The target is the toxin YoeB from Candidatus Collierbacteria.

Target sequence: MFTILPIDPEVIDQAKKHNLSKKFQKCCDLIVTNIVHPSLNVELMKPKQLEIYSFRIDRKYRALFLYQDNKQAIEIVAITVHYH

Starting nanobody, numbered sequentially along the chain: QVQLVESGGGLVQAGGSLRLSCAASGRTDGIKFMGWFRQAPGKEREFVAAINVARGRIYYADSVKGRFTISRDNAKNTVYLQMNSLKPEDTAVYYCAAWFFNNEGTSTDGIDYYWGQGTQVTVSS

Folding the sequences together gives this model.
């Protein structure tokens, strides 16, 4: 179980800009209790040494995050478009 | 736009040291990470070291841990790579890089890189 650090207003604004506020909140609720849930599709981004992770919001958007406080918290740093 | 200018490369004997510098200019207030990659002839560009600008956390590739030290001068938006105990295997073009998180959908995986021109490091045996 994780604590989500206070989310930067800029990230909240990005969620609003793309009409993702409800989906983003649902993902945040899910990740704190079940980070391995298949719908989240948590990925380690390259280069792996930076330990930047992502979770899926929907088919188009992901959130980027870092683990903090000895992996007891997560810091969400951006919402971004996922390309295939 | 961000411009990155590297300096400090050269030719050195194995066991020697070099110090690379990279100065960032332009729109630097969005930079989240600064660091170094390298590319040897015929190989893909590989990660060397980075620093998280806001939190100061430092990262190294396993191949350079204990030999290389990254540092940053916050006032000058400049990062340094102190390379000690150099080996012929460290021979490569070293590139300074800066990372941003891209919210506008123009890059793969939401991370944008800006690259310097590269500086040659040659370690002779």
């Amino acid at each position: 179980m994780f604590t989500i650090l206070p989310i930067d207003p800029e990230v909240i604004d990005q969620a609003k800009k793309h009409n993702l506020s409800k989906k983003f909140q649902k993902c945040c609720d899910l990740i704190v209790t079940n980070i391995v849930h298949p719908s989240l599709n948590v990925e380690l981004m390259k280069p792996k040494q930076l330990e930047i992770y992502s979770f899926r919001i929907d088919r188009k958007y992901r959130a980027l995050f870092l683990y903090q406080d000895n992996k007891q918290a997560i810091e969400i740093v951006a919402i971004t478009v996922h390309y295939h | 736009q961000v411009q990155l200018v590297e300096s400090g490369g050269g030719l050195v004997q194995a066991g020697g040291s070099l110090r690379l510098s990279c100065a960032a200019s332009g729109r630097t207030d969005g930079i989240k990470f600064m660091g170094w990659f390298r590319q040897a002839p015929g190989k893909e560009r590989e990660f060397v070291a980075a620093i998280n600008v806001a939190r100061g956390r430092i990262y190294y590739a396993d191949s350079v841990k204990g030999r290389f030290t990254i540092s940053r001068d916050n006032a000058k938006n400049t990062v340094y790579l102190q390379m000690n105990s150099l080996k012929p295997e460290d021979t490569a073009v070293y590139y300074c890089a800066a990372w941003f998180f891209n919210n506008e959908g123009t890059s793969t995986d939401g991370i944008d890189y800006y690259w310097g021109q590269g500086t040659q490091v040659t370690v002779s045996s």

All structures and binding outcomes described here are computational predictions, and none comes from an assay.

The first mutant changes binder phenylalanine 33 to tyrosine in CDR1, and threonine 106 to asparagine and threonine 108 to aspartate in CDR3. Phe33 rests on the target's Leu50 and Ile52, Thr106 has no lasting contact, and Thr108 grazes target Tyr83. The combination is expected to help, and it becomes the parent sequence. Tyr33 keeps an aromatic ring on Leu50, Asn106 stays free, and Asp108 brushes target Val81 and His82. These contacts neither explain the gain nor single out one change.

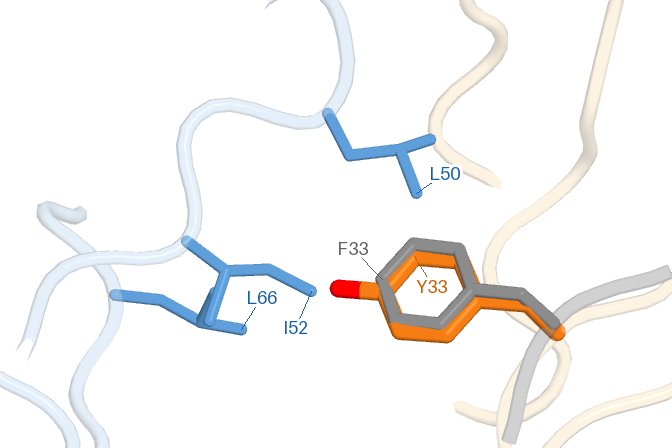
Phenylalanine 33 to tyrosine near target Leu50, Ile52 and Leu66, with the old side chain gray, the new one orange and target residues blue. Dashes in these pictures mark polar contacts in a single prediction; some don't hold up in repeat predictions, and the text doesn't count them.

The second mutant changes tyrosine 33 to histidine, arginine 55 to threonine and glutamate 104 to arginine. In the parent sequence, Tyr33 covers target Leu50, Arg55 of CDR2 lies against Gln68 and pairs with Glu75, and Glu104 pairs with Lys17. Affinity is expected to fall. His33 and Thr55 hold no steady contact, and Arg104 only skims target Gln14 and His18, although binder Asn103 gains packing on Ala78. Lost hydrophobic contact and broken salt bridges could all contribute, as could placing a positive charge near Lys17.

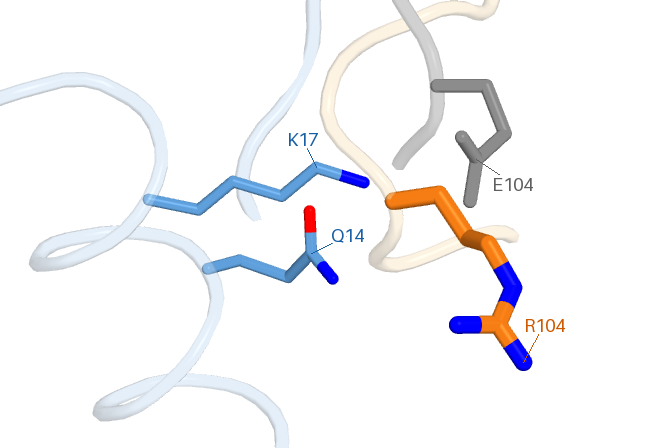
Glutamate 104 to arginine, with target Gln14 and Lys17.

Next, aspartate 109 to proline replaces a CDR3 residue that lightly touches target Met45, Leu64, Thr80 and Val81. This is expected to hurt, so it is dropped. Pro109 packs against Met45, while binder Arg55 loses its packing on target Gln68. Proline restricts the backbone and lacks an amide hydrogen, which may cost the loop more than the new contact returns.

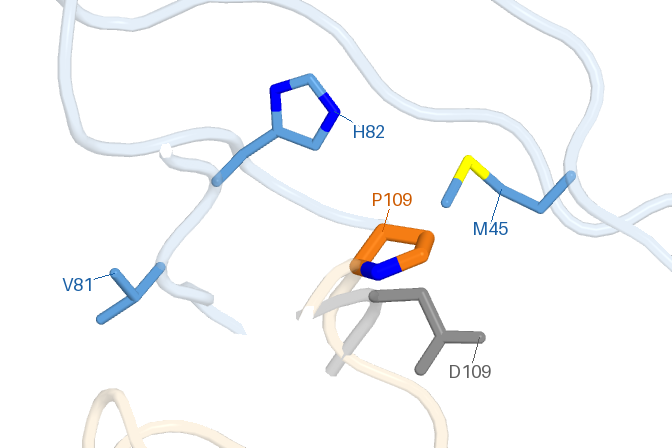
Aspartate 109 to proline, with target Met45, Val81 and His82.

The fourth mutant changes asparagine 103 to threonine, at a CDR3 position that leans on Gln14 in a target helix. It is expected to enhance affinity greatly and becomes the parent sequence. Thr103 makes only light contact, with target Gln14, His18 and the strand from Ala78 to Thr80. Its neighbor Asn102, however, now hydrogen-bonds to the backbone of target Val81 through both main chain and side chain. Binder Trp99 also reaches Pro47, while Arg55 slips off Gln68 and Phe101 off Ile52. Threonine is compact and favors an extended backbone, so it plausibly helps the loop line up along the target strand.

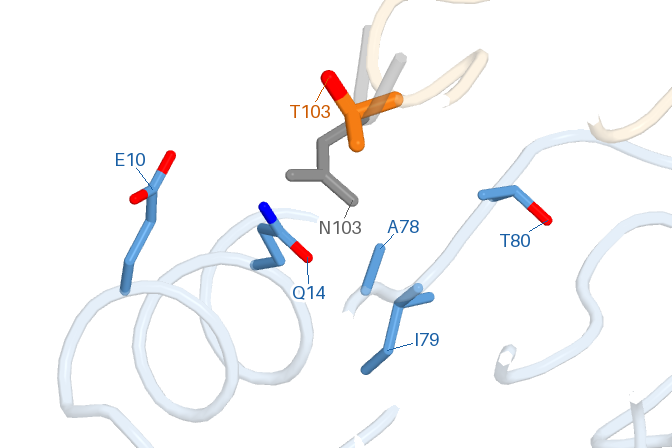
Asparagine 103 to threonine, with target Gln14, Ala78, Ile79 and Thr80.

Farther along CDR3, the next mutant changes glycine 110 to glutamate and isoleucine 111 to phenylalanine. Gly110 sits loosely beside target Leu64, Thr80, Val81 and His82, and Ile111 rests on Met45. The pair is expected to help and is carried into the parent sequence. Glu110 lies against target Met45, Leu64 and His82 and hydrogen-bonds to Thr80 and His82, while Phe111 spans Met45 and Ile52. The larger side chains probably fill unused space, though their shares cannot be separated. They appear to outweigh the loss of binder Trp99's contact with Pro47 and of Asp108's packing and backbone bond with Tyr83.

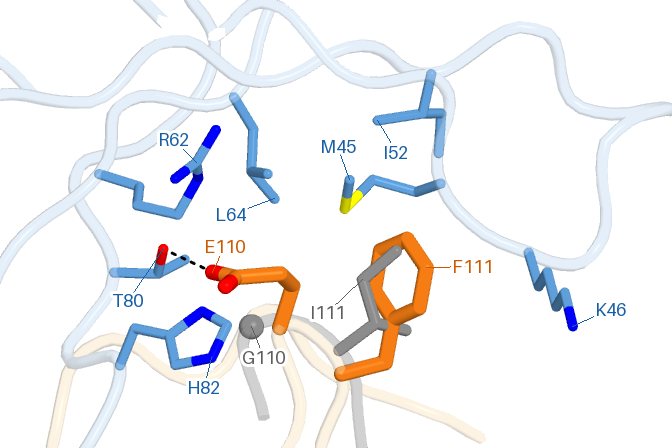
Glycine 110 to glutamate and isoleucine 111 to phenylalanine, with target Met45, Ile52, Leu64, Thr80 and His82.

The sixth mutant changes tyrosine 59 to asparagine in CDR2 and tryptophan 99 to phenylalanine in CDR3. Both original rings press on target Leu50. Together the changes are expected to reduce affinity. Both replacements still touch Leu50, and Asn59 also packs on target Gln49 and hydrogen-bonds to its backbone. That bond may be poor compensation for less nonpolar cover around the leucine, but either change could be responsible.

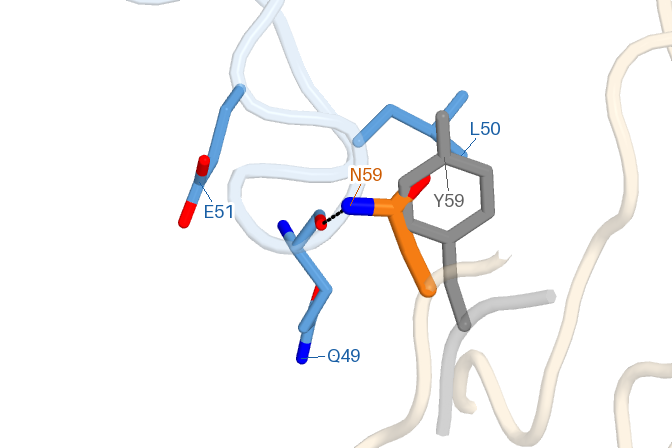
Tyrosine 59 to asparagine, with target Gln49, Leu50 and Glu51.

The seventh mutant combines lysine 32 to leucine, glutamate 104 to glycine and aspartate 109 to proline. Of these binder residues, only Glu104 now has a steady partner, target Lys17. A large drop in affinity is expected, and the binder shifts on the target. Leu32 and Gly104 make no lasting contact. Pro109 settles against target His18, Tyr61, Ile79 and Thr80, with backbone hydrogen bonds to Thr80 and Val81. Binder Gly105 bonds to Lys17, and Asp108 pairs with Lys60 and touches Val81. Yet Phe101 leaves target Leu64 and Val77, and Asn102 loses its main-chain bond to Val81. The new contacts seem unable to replace those anchors and the Lys17 salt bridge.

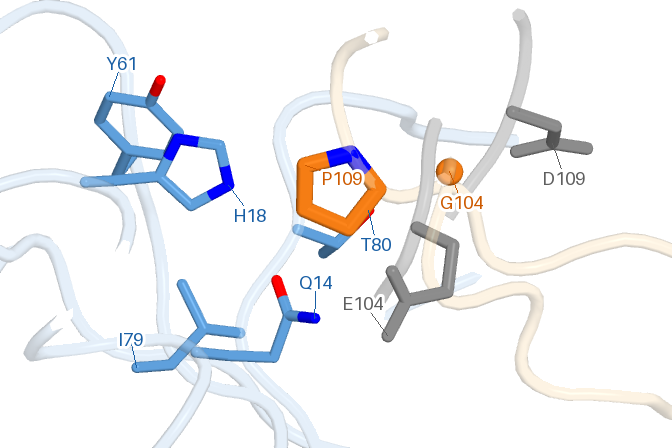
Aspartate 109 to proline and glutamate 104 to glycine, with the old binder laid onto the new pose near target Gln14, His18, Tyr61, Ile79 and Thr80.

Another mutant pairs tyrosine 59 to asparagine with aspartate 109 to proline, replacing a ring on target Leu50 and a residue with no stable contact. This is expected to hurt badly. Asn59 again engages target Gln49 and Leu50, Pro109 finds no partner, and binder Lys32 gains a salt bridge to Glu10. Within CDR3, Asn102 loses its side-chain bond to target Val81 and Glu110 its bond to Thr80. This suggests a disturbed loop, although the change at 59 may add to the cost.

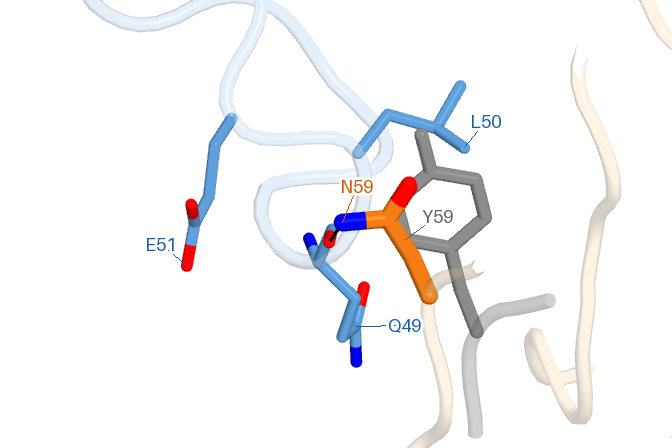
Tyrosine 59 to asparagine, with target Gln49, Leu50 and Glu51.

The ninth mutant tests aspartate 109 to proline alone in the current parent sequence, where Asp109 has no steady hold on the target. Affinity is expected to drop sharply. Pro109 makes no contact either, but binder Asn102 loses its hydrogen bonds to Val81, and Glu110 lets go of Thr80. Proline is thus enough for a large predicted loss, probably by altering how the loop presents other residues. A position can matter without touching the target.

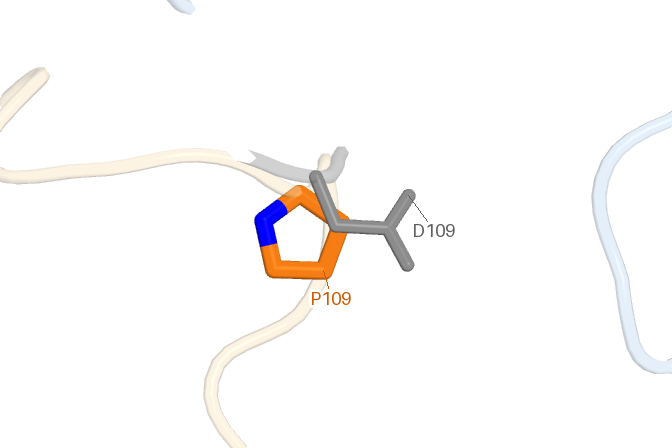
Aspartate 109 to proline, with no target residue close enough to be drawn.

The tenth mutant changes glutamate 110 to alanine and phenylalanine 111 to isoleucine. Glu110 bonds to target Thr80 and His82 and packs on Met45, Leu64 and His82, while Phe111 covers Met45 and Ile52. The result is expected to hurt. Ala110 keeps only packing on His82, and Ile111 just brushes Met45, Lys46 and Leu64. Binder Trp99 regains Pro47 and Asp108 its backbone bond to Tyr83, but Asn102's side chain releases Val81. The smaller residues probably leave this patch underfilled, and alanine cannot supply glutamate's hydrogen bonds.

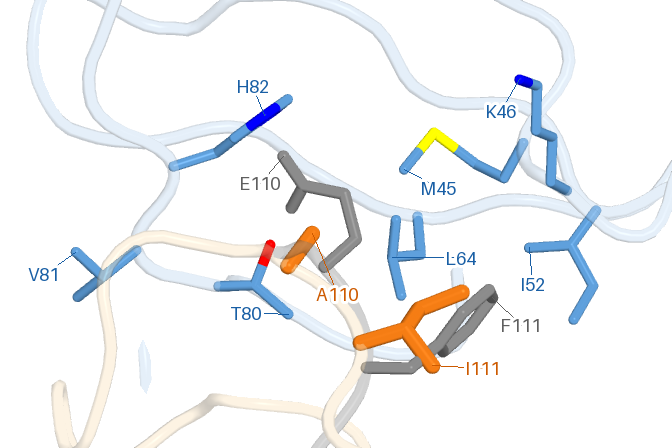
Glutamate 110 to alanine and phenylalanine 111 to isoleucine, with target Met45, Ile52, Leu64, Thr80 and His82.

Next come tyrosine 33 to aspartate, phenylalanine 101 to valine and aspartate 108 to valine. In this parent sequence, Tyr33 lies on target Leu50 and Ile52, Phe101 sits on Leu64, Val77 and Ala78, and Asp108 grazes His82. The mutant is expected to reduce affinity severely. It cannot be placed on the target reliably, so its contacts are unknown. Removing aromatic rings from hydrophobic patches, and putting a charge in place of one, is a plausible cause.

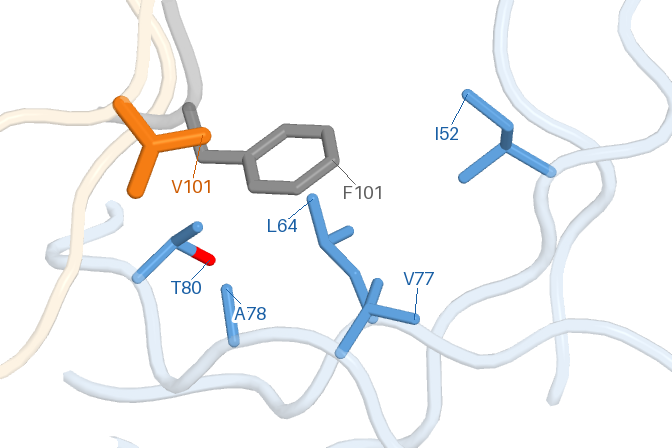
Phenylalanine 101 to valine, laid onto the earlier design's pose near target Ile52, Leu64, Val77 and Ala78.

The twelfth mutant changes glycine 105 to arginine, phenylalanine 111 to isoleucine and tyrosine 113 to isoleucine, all in CDR3. Gly105 skims target Val81, Phe111 packs on Met45 and Ile52, and Tyr113 lightly meets Lys46 and Pro47. These changes are expected to hurt. Arg105 still only skims Val81, Ile111 reaches Met45, Ile52 and Leu64, and Ile113 loses touch. Binder Trp99 gains Pro47 and Asn106 gains Tyr83. Glu110, however, leaves Leu64 and trades its hydrogen bond to Thr80 for packing, and Asn102's side chain loses Val81. The weakened polar network may explain the loss, but no one change can be blamed.

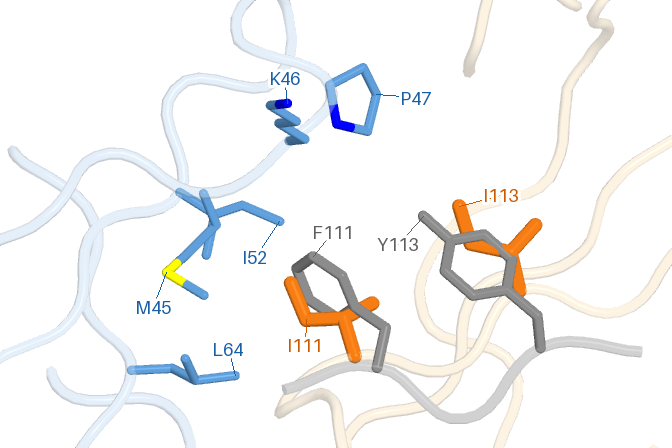
Phenylalanine 111 to isoleucine and tyrosine 113 to isoleucine, with target Met45, Lys46, Pro47, Ile52 and Leu64.

Threonine 103 to tyrosine replaces a residue in light contact with target Gln14, His18 and the strand from Ala78 to Val81. Lower affinity is expected. Tyr103 packs on Gln14 and Ala78, so firmer contact is not in itself an advantage here. Both asparagine and tyrosine trail threonine, which suggests that a small, branched residue best suits this spot between helix and strand.

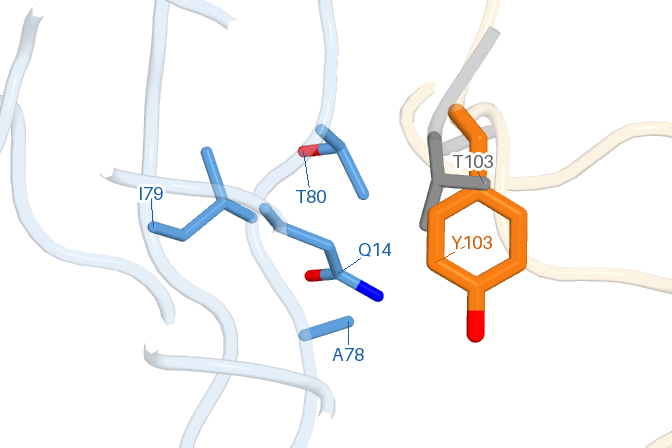
Threonine 103 to tyrosine, with target Gln14, Ala78, Ile79 and Thr80.

The following mutant changes asparagine 102 to proline, where the parent sequence hydrogen-bonds to the backbone of target Val81. It is expected to hurt greatly. Pro102 packs on Thr80 but has neither a backbone amide hydrogen nor a polar side chain, and the bonds to Val81 vanish. Binder Glu104 also loses Lys17, and Glu110 loses Leu64 and its bond to Thr80, while Phe111 gains Pro47. Asn102 probably positions much of the loop.

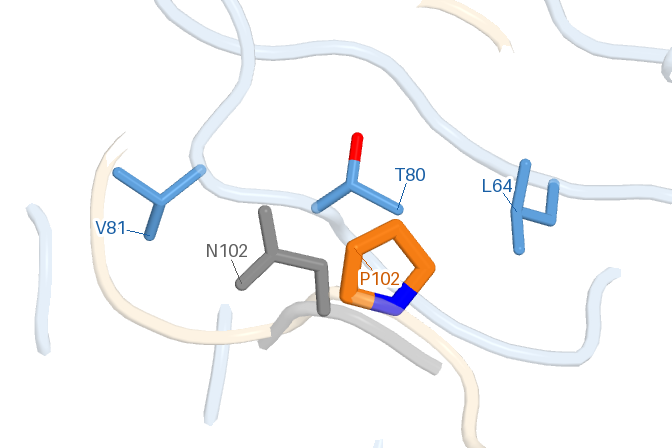
Asparagine 102 to proline, with target Leu64, Thr80 and Val81.

Phenylalanine 101 to leucine alters the binder residue seated on target Leu64, Val77 and Ala78. The change is expected to reduce affinity. Leu101 keeps Leu64 and Ala78 but misses Val77. Binder Thr103 and Asp108 gain backbone bonds to His18 and Tyr83 respectively, yet Asn102's side chain releases Val81, and Glu110 merely packs on Thr80. Hydrophobicity alone seems insufficient, and the ring's reach may also help seat the loop.

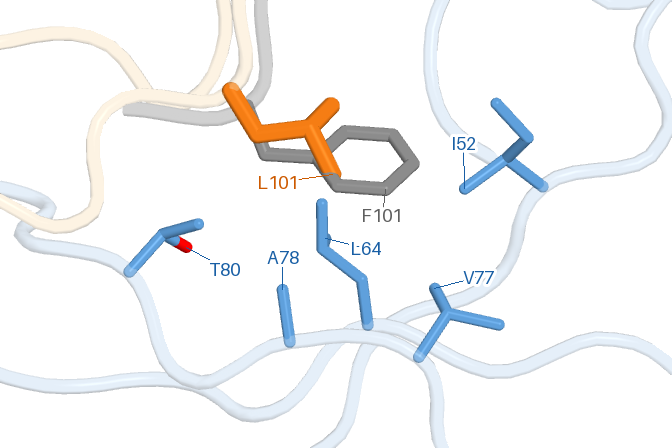
Phenylalanine 101 to leucine, with target Leu64, Val77, Ala78 and Thr80.

The sixteenth mutant changes tryptophan 99 to methionine, at a position resting on target Leu50. Affinity is expected to stay about the same, and the parent sequence is kept. Met99 preserves the Leu50 contact, and binder Phe111 adds one with Leu64. A long, flexible nonpolar side chain can apparently stand in for the ring.

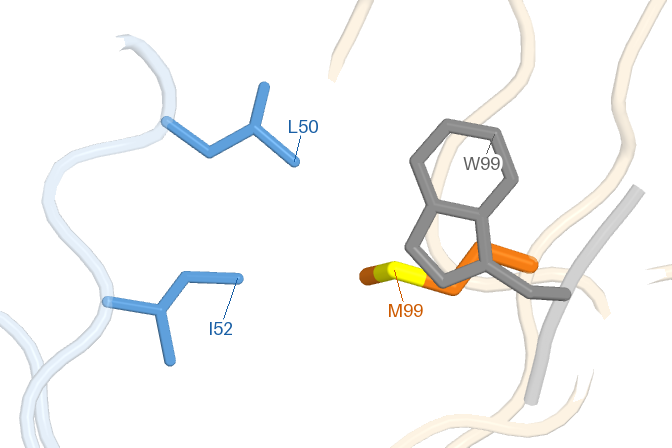
Tryptophan 99 to methionine, with target Leu50 and Ile52.

The best design overall is the fifth mutant, carrying Tyr33, Thr103, Asn106, Asp108, Glu110 and Phe111. Its interface is modelled with confidence, and it is expected to bind far better than the starting nanobody.

Final sequence: QVQLVESGGGLVQAGGSLRLSCAASGRTDGIKYMGWFRQAPGKEREFVAAINVARGRIYYADSVKGRFTISRDNAKNTVYLQMNSLKPEDTAVYYCAAWFFNTEGNSDDEFDYYWGQGTQVTVSS

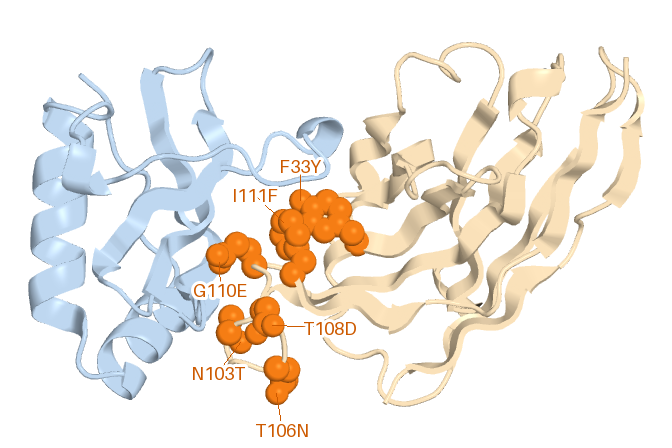
The final complex, with the target pale blue, the binder pale orange and side chains that differ from the start shown as orange spheres.

The predictions favor a binder that covers this target's hydrophobic surfaces while hydrogen-bonding along its strand at Thr80 and Val81. Target Leu50 is surrounded by binder Tyr33, framework Phe47, Tyr59 and Trp99, with methionine tolerated at 99. Position 101 prefers phenylalanine for target Leu64, Val77 and Ala78. Asparagine at 102 grips the Val81 backbone, best supported by a compact threonine at 103. Glu110 and Phe111 are favored as a pair, the first bonding to target Thr80 and His82 and the second covering Met45 and Ile52. Binder Arg55 and Glu104 complement target Glu75 and Lys17, though neither is tested alone. The predictions argue against proline at 102 or 109, a bulky ring at 103, a smaller side chain at 101, and combinations that strip away the salt bridges or the aromatic cover on Leu50.